Student: The target is a DUF1652 domain-containing protein from Pseudomonadaceae, with this sequence: MKRSEHLTVTDIETVLNNSMRSVRSKCRVEADRTLTVQLNYQDEDFTVVGISRDQYRDVQSLRQLGRHLLEEIEATIIMSAMRNNTSLRAKAQAH

The starting binder is a nanobody, numbered sequentially along its chain: DVQLQASGGGSVQAGGSLRLSCVASQNISSFSSVGWYRQVPGSQRERVALISNGIRFYAGSVEGRFTISRDNAKNSIYLQMNNLKPEDSAVYYCRARGSSTYWGQGTQVTVSS

Structure prediction before any mutation:
Amino acid sequence: MKRSEHLTVTDIETVLNNSMRSVRSKCRVEADRTLTVQLNYQDEDFTVVGISRDQYRDVQSLRQLGRHLLEEIEATIIMSAMRNNTSLRAKAQAH
Amino acid sequence: DVQLQASGGGSVQAGGSLRLSCVASQNISSFSSVGWYRQVPGSQRERVALISNGIRFYAGSVEGRFTISRDNAKNSIYLQMNNLKPEDSAVYYCRARGSSTYWGQGTQVTVSS
Repeated sequence: MKRSEHLTVTDIETVLNNSMRSVRSKCRVEADRTLTVQLNYQDEDFTVVGISRDQYRDVQSLRQLGRHLLEEIEATIIMSAMRNNTSLRAKAQAH
Repeated sequence: DVQLQASGGGSVQAGGSLRLSCVASQNISSFSSVGWYRQVPGSQRERVALISNGIRFYAGSVEGRFTISRDNAKNSIYLQMNNLKPEDSAVYYCRARGSSTYWGQGTQVTVSS
């Protein structure tokens, strides 16, 4: 029901954890009604703040949020792997 | 072609504050992601703080101490850094990402114990 579509913090965490494999999330709703998400991935911590109610009010919005957060986390992981390979390639190119 | 000009680095004692600025040559509202990265020699460049689709993202090591903001009217991105620690010492780079990714030249931050 639309009137009872009030996701608890636990509900939000469940949807985000299902949307972001290998990422653990812990959430809190701030006094200004924004959501804060603390993410842990492979011993790296990230904090995301300023998430508006439109972005976490329902499951569809949360799935979209999860995809956006995962994209930013994965960009960091890909950059780390590319750094190792880029360093080797730069040496080979320089001859 | 987008140019990003970073400034505001310097030397401070631990516990001090600095504010980094990055001015873009084009309208920054056209980028889906803007932010700050940092790098120490011999290490990978790491994400410090960014604004992505209106959401602010912080590395856990800087959360509560650093605040990212932007001013679209001034084409500027800011990083307010408070309670600085020696481990915050690095070259800080601003970055803007849309269909392409652009980097600033970096600004050195040095924090003494």

Tutor: All the structures and binding effects we discuss are predicted by computation, not measured in a laboratory.

Student: What does L50→E, in the binder's CDR2, do?

Tutor: Predicted binding is weaker, so the starting sequence remains the working design. L50 rests against E72, on a target helix, whereas the variant cannot be placed on the target with confidence. A glutamate here would bring two negative charges together, which probably explains the loss.

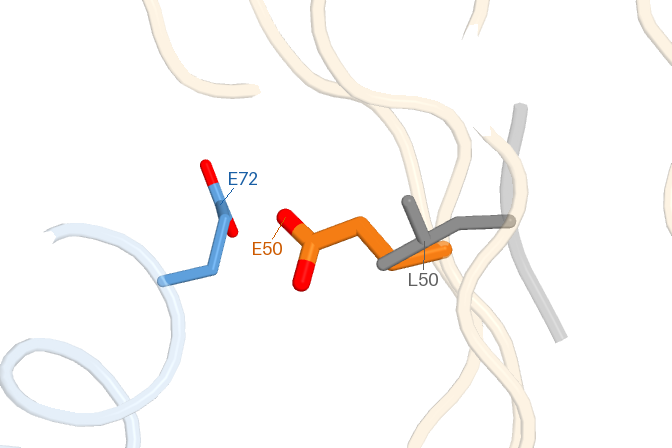
L50→E beside target E72, with the old side chain gray, the new one orange and target residues blue, as in all the close-ups. Each close-up shows one of several predicted models, with close polar atoms joined by dashes; the text follows the consensus of the predictions, so the two can differ.

Student: What about I28→V + R56→L + G98→N, one substitution in each CDR?

Tutor: Together they strengthen predicted binding, and all three enter the working design. Positions 28 and 98 make no lasting target contact before or after. L56, like the arginine, lies against V49 on a target strand and forms a backbone hydrogen bond with it. Leucine may suit that nonpolar neighbor better, but no single substitution can take the credit.

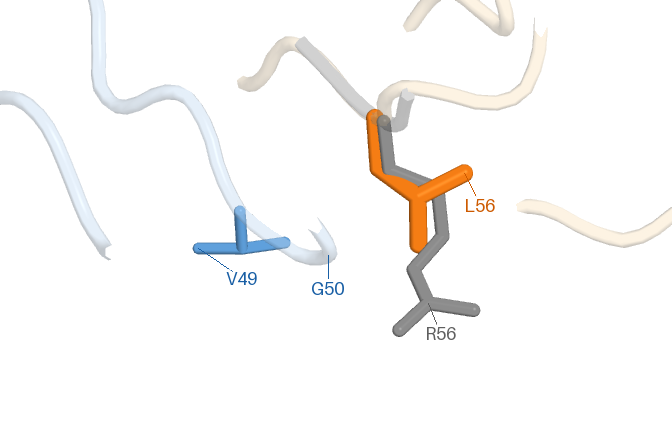
R56→L with target V49 and G50.

Student: How does S99→D + S100→G in CDR3 fare?

Tutor: Predicted binding is stronger, and both are carried forward. Neither position holds a steady contact with the target in either version, but the binder's framework residue R47 gains hydrogen bonds to the backbone of target E72 and I73. The effect may be indirect, perhaps through a change in loop shape.

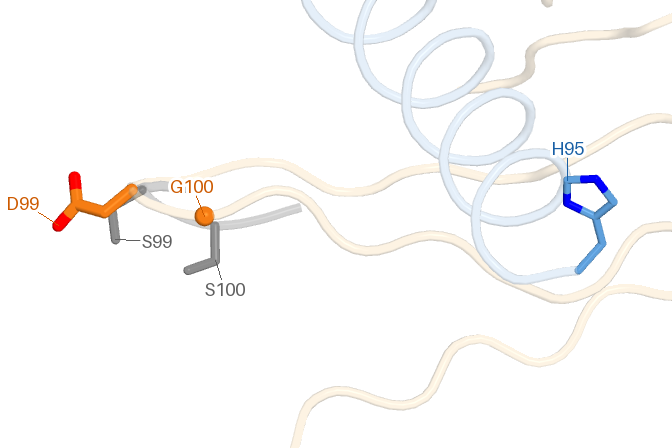
S99→D + S100→G with target H95.

Student: What happens with G54→Y + Y58→K + A59→Y in CDR2?

Tutor: Predicted binding becomes much weaker, and the set is dropped. In the working design, Y58 forms a backbone hydrogen bond with target T47 and leans on target V49. G54 only grazes target G50, as A59 does target D45 and F46. The variant has no reliable placement. Two bulky tyrosines may crowd the strand, or lysine may replace the ring poorly; this round cannot separate those explanations.

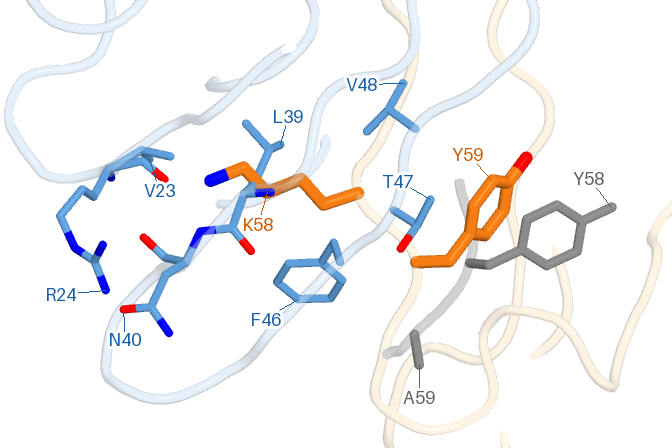
Y58→K + A59→Y laid onto the earlier design's pose, with target residues including F46, T47 and V48.

Student: And S32→K in CDR1?

Tutor: This gives stronger predicted binding, so K32 joins the working design. The serine has no steady partner, while the longer, positively charged lysine forms a salt bridge with target E71. Binder R97 also gains a bridge to E71, although binder N53 loses a hydrogen bond to target H68. The likely benefit is a better charge match with the acidic pair E71 and E72.

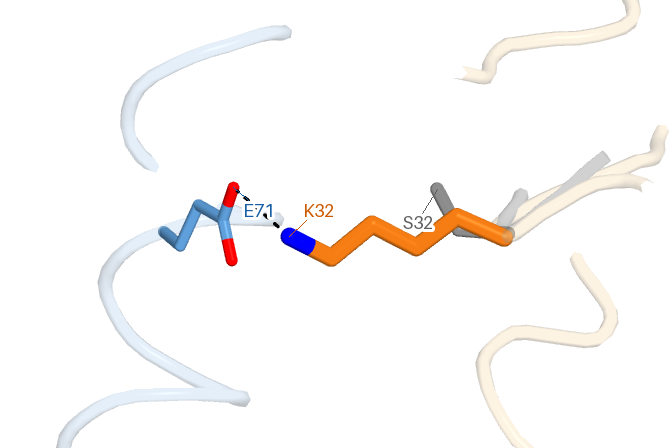
S32→K with target E71.

Student: What comes of I55→D + L56→F + F57→T in CDR2?

Tutor: Much weaker predicted binding, so none is kept. Binder I55 normally sits against target I51 and Q55, L56 against V49, and F57 against V48, L69 and E72. With the substitutions, no trustworthy arrangement of the complex emerges. Putting charged and polar side chains on this largely nonpolar surface is a plausible cause, though the three changes are not separated.

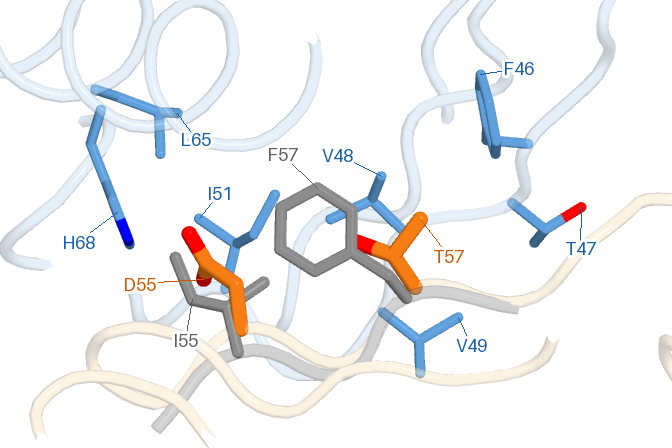
I55→D + F57→T laid onto the earlier design's pose, with target residues including V48, I51 and L65.

Student: What does F57→V do alone?

Tutor: It weakens predicted binding, and F57 stays. Phenylalanine spans from V48 on the target's strand to L69 and E72 on its helix. Valine touches only the strand, at F46 and V48, and the bridge from binder K32 to target E71 also disappears. Valine seems too short to reach across, even though it is hydrophobic.

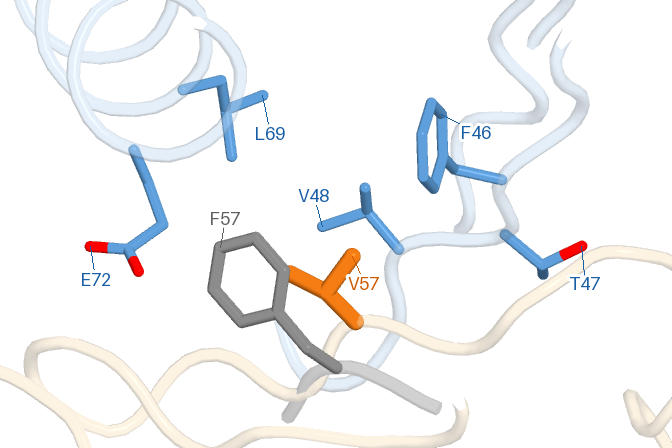
F57→V with target F46, V48, L69 and E72.

Student: How about S52→D, also in CDR2?

Tutor: Predicted binding is far weaker, so the working design keeps its serine. That small hydroxyl side chain fits against target E72 and hydrogen-bonds to it. Aspartate remains just as much in contact but loses the bond and brings its own negative charge. Repulsion probably replaces attraction, echoing L50→E.

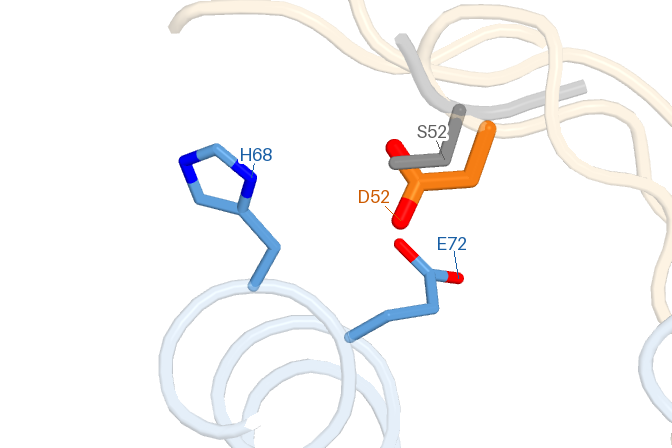
S52→D with target H68 and E72.

Student: What is the effect of R97→F in CDR3?

Tutor: It sharply weakens predicted binding and is discarded. R97 forms salt bridges with both target E71 and E72 and lies against A75; phenylalanine finds no steady partner. Binder K32 also loses target E71, and binder S33 and L50 lose E72, while N53 regains its bond to target H68. The arginine appears to hold a wider network in place, which an uncharged ring cannot do.

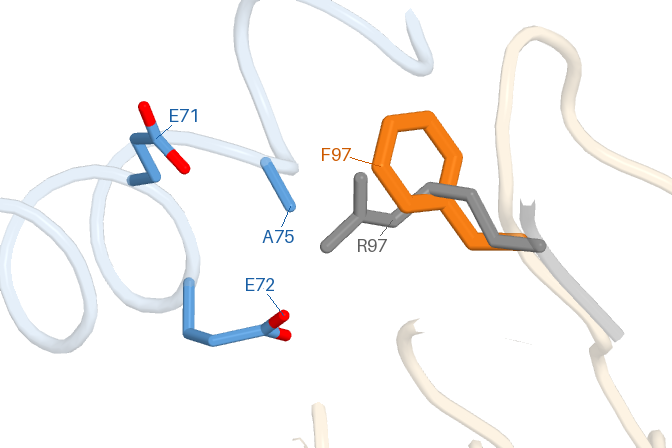
R97→F with target E71, E72 and A75.

Student: Where does K32→I + L56→V lead?

Tutor: To weaker predicted binding, so neither is adopted. Isoleucine cannot form the lysine's salt bridge with target E71 and makes no steady contact in its place. V56 preserves both the backbone bond and the packing with target V49. The missing charge is the likelier cause, given the gain from S32→K, but valine may contribute.

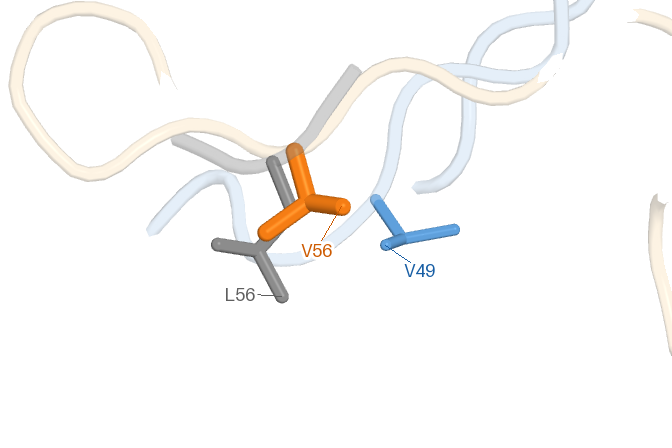
L56→V with target V49.

Student: What about Y58→F in CDR2?

Tutor: Predicted binding is about the same, and Y58 stays. Phenylalanine keeps the backbone hydrogen bond to target T47 and the contact with target V49. The tyrosine's hydroxyl therefore seems dispensable when the ring and main chain do the same work.

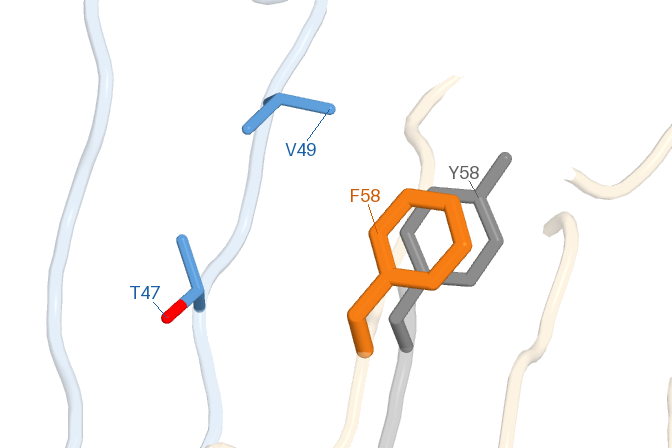
Y58→F with target T47 and V49.

Student: And L56→I?

Tutor: There is little change in predicted binding, so the working design retains leucine. Isoleucine meets target V49 in the same way. Elsewhere, binder Y37 gains packing against target T76, and binder R97 loses its bridge to target E71. Position 56 is probably tolerant because its hydrogen bond uses the backbone, which these side chains leave available.

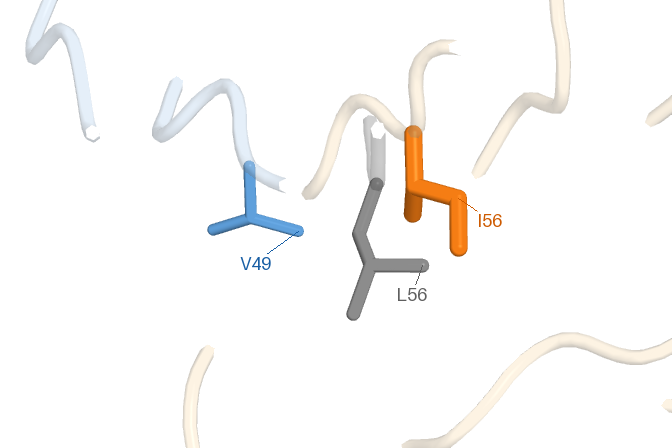
L56→I with target V49.

Student: How does F57→L + R95→H + R97→L, across CDR2 and CDR3, turn out?

Tutor: Predicted binding is much weaker, and all three are set aside. Of the phenylalanine's partners, L57 keeps only target V48. H95 loses the arginine's bridge to target E72, and L97 loses target E71, E72 and A75. The binder shifts, also separating its K32 from target E71 and its I55 from target I51. Losing R97 could account for much of this, judging by R97→F, but the shares are unknown.

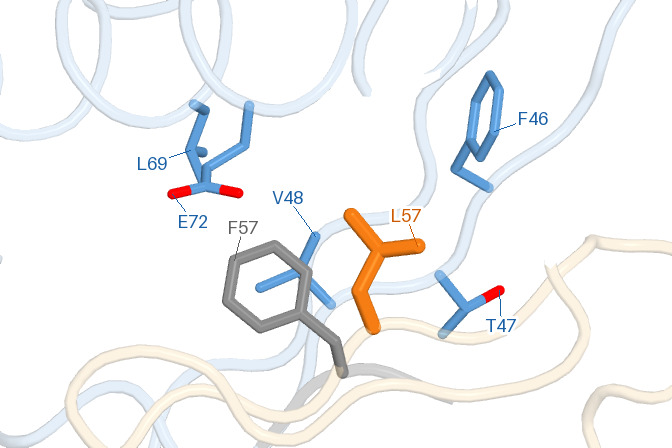
F57→L with target V48, L69 and E72.

Student: What does R97→E do?

Tutor: The charge reversal makes predicted binding far weaker, so R97 remains. Glutamate has no steady target contact and would be expected to repel target E71 and E72. Binder K32 and S33 lose their links to that pair, and binder R47 comes away from target F46. A new contact between binder Q44 and target R83 evidently does not compensate.

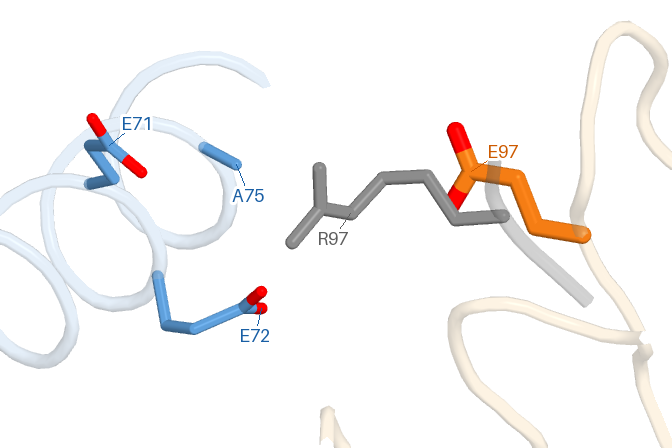
R97→E with target E71, E72 and A75.

Student: What happens with S52→R + R97→G?

Tutor: Predicted binding weakens greatly, and the pair is not kept. R52 trades the serine's hydrogen bond for a salt bridge with target E72, but G97 has none of the arginine's contacts. The binder moves, and its K32, S33 and L50 lose their hold on the acidic pair. A positive charge at 52 apparently cannot stand in for one at 97, though S52→R alone is untested.

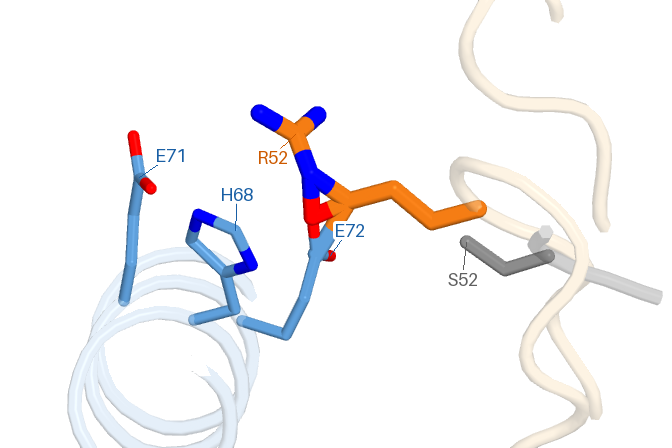
S52→R with target H68, E71 and E72.

Student: How does R95→Y in CDR3 compare?

Tutor: It leaves predicted binding essentially unchanged, and the working design keeps R95. The salt bridge with target E72 goes, and tyrosine merely brushes E72 and M79. Perhaps this bridge matters less because binder R97, S33 and S52 already engage the same glutamate. Salt bridges to one residue need not be equally valuable.

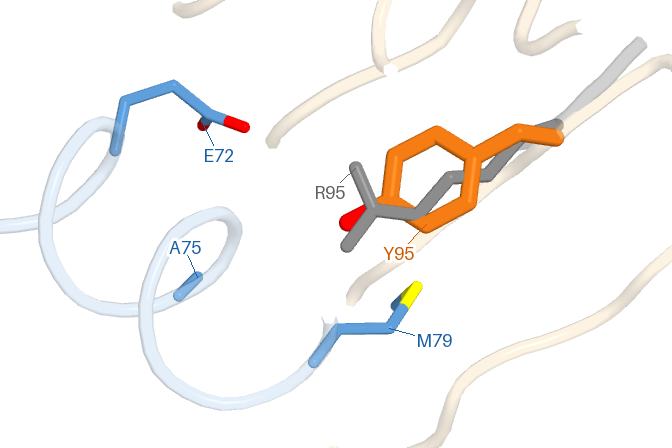
R95→Y with target E72, A75 and M79.

Student: And L56→M + F57→I in CDR2?

Tutor: Predicted binding holds roughly level, so the working design is unchanged. M56 keeps the backbone bond and packing with target V49. I57 gives up target L69 but touches F46, V48 and E72, so it still reaches the helix, unlike valine. Binder S33, L50 and R95 all lose contact with target E72, and the contacts do not explain why that costs so little.

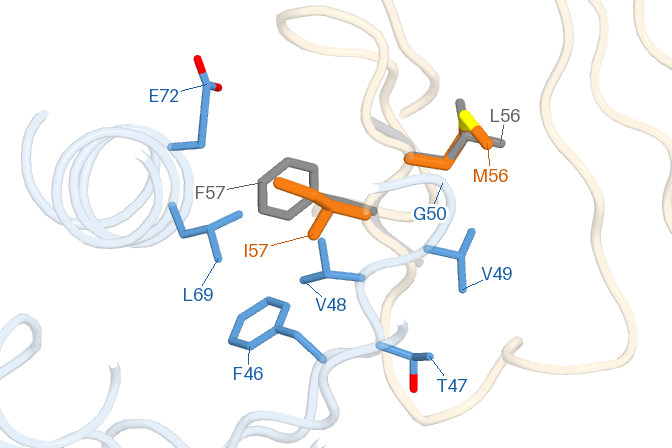
L56→M + F57→I with target F46, V48, V49, L69 and E72.

Student: Which design is best overall?

Tutor: The one carrying I28→V + S32→K + R56→L + G98→N + S99→D + S100→G. Its predicted binding is much stronger than the starting nanobody's, although the modelled interface is only moderately certain.

Its sequence is: DVQLQASGGGSVQAGGSLRLSCVASQNVSSFKSVGWYRQVPGSQRERVALISNGILFYAGSVEGRFTISRDNAKNSIYLQMNNLKPEDSAVYYCRARNDGTYWGQGTQVTVSS

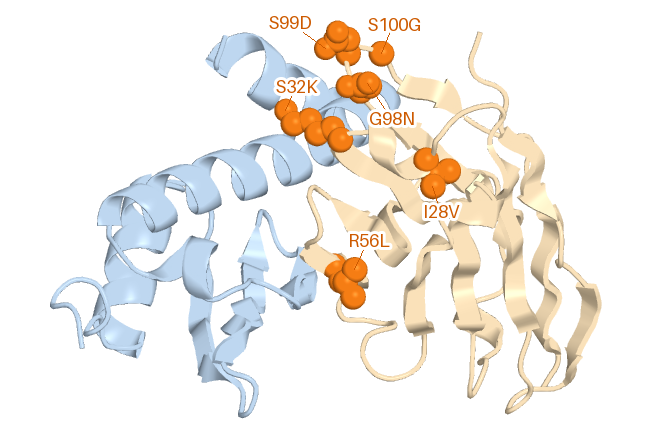
The whole final complex, with the target pale blue, the binder pale orange and the side chains that differ from the start as orange spheres.

Student: So what does this target want from a binder?

Tutor: The predictions favor positive and hydrogen-bonding side chains facing the target's E71 and E72. Binder R97 appears central, since every variant replacing it has much weaker predicted binding. K32 adds a useful bridge to E71, while S52 and S33 hydrogen-bond to E72 and L50 lies against it. Position 95 is less demanding and accepts tyrosine.

They also favor CDR2 running along the target's strand, with backbone bonds from binder 56, 58 and framework G60 to target V49, T47 and D45. Leucine or isoleucine suits 56, and tyrosine or phenylalanine suits 58. Position 57 seems to need a hydrophobic side chain that reaches from strand to helix: phenylalanine does, as does isoleucine alongside M56. Framework Y37, R47 and W103 add contacts with target T76, F46 and M79, though their importance is untested.

The predictions argue against negative charge at binder 50, 52 or 97, and against shrinking 57 to valine. The combinations that put bulky residues at 54 and 59, or polar ones at 55 and 57, are also best avoided.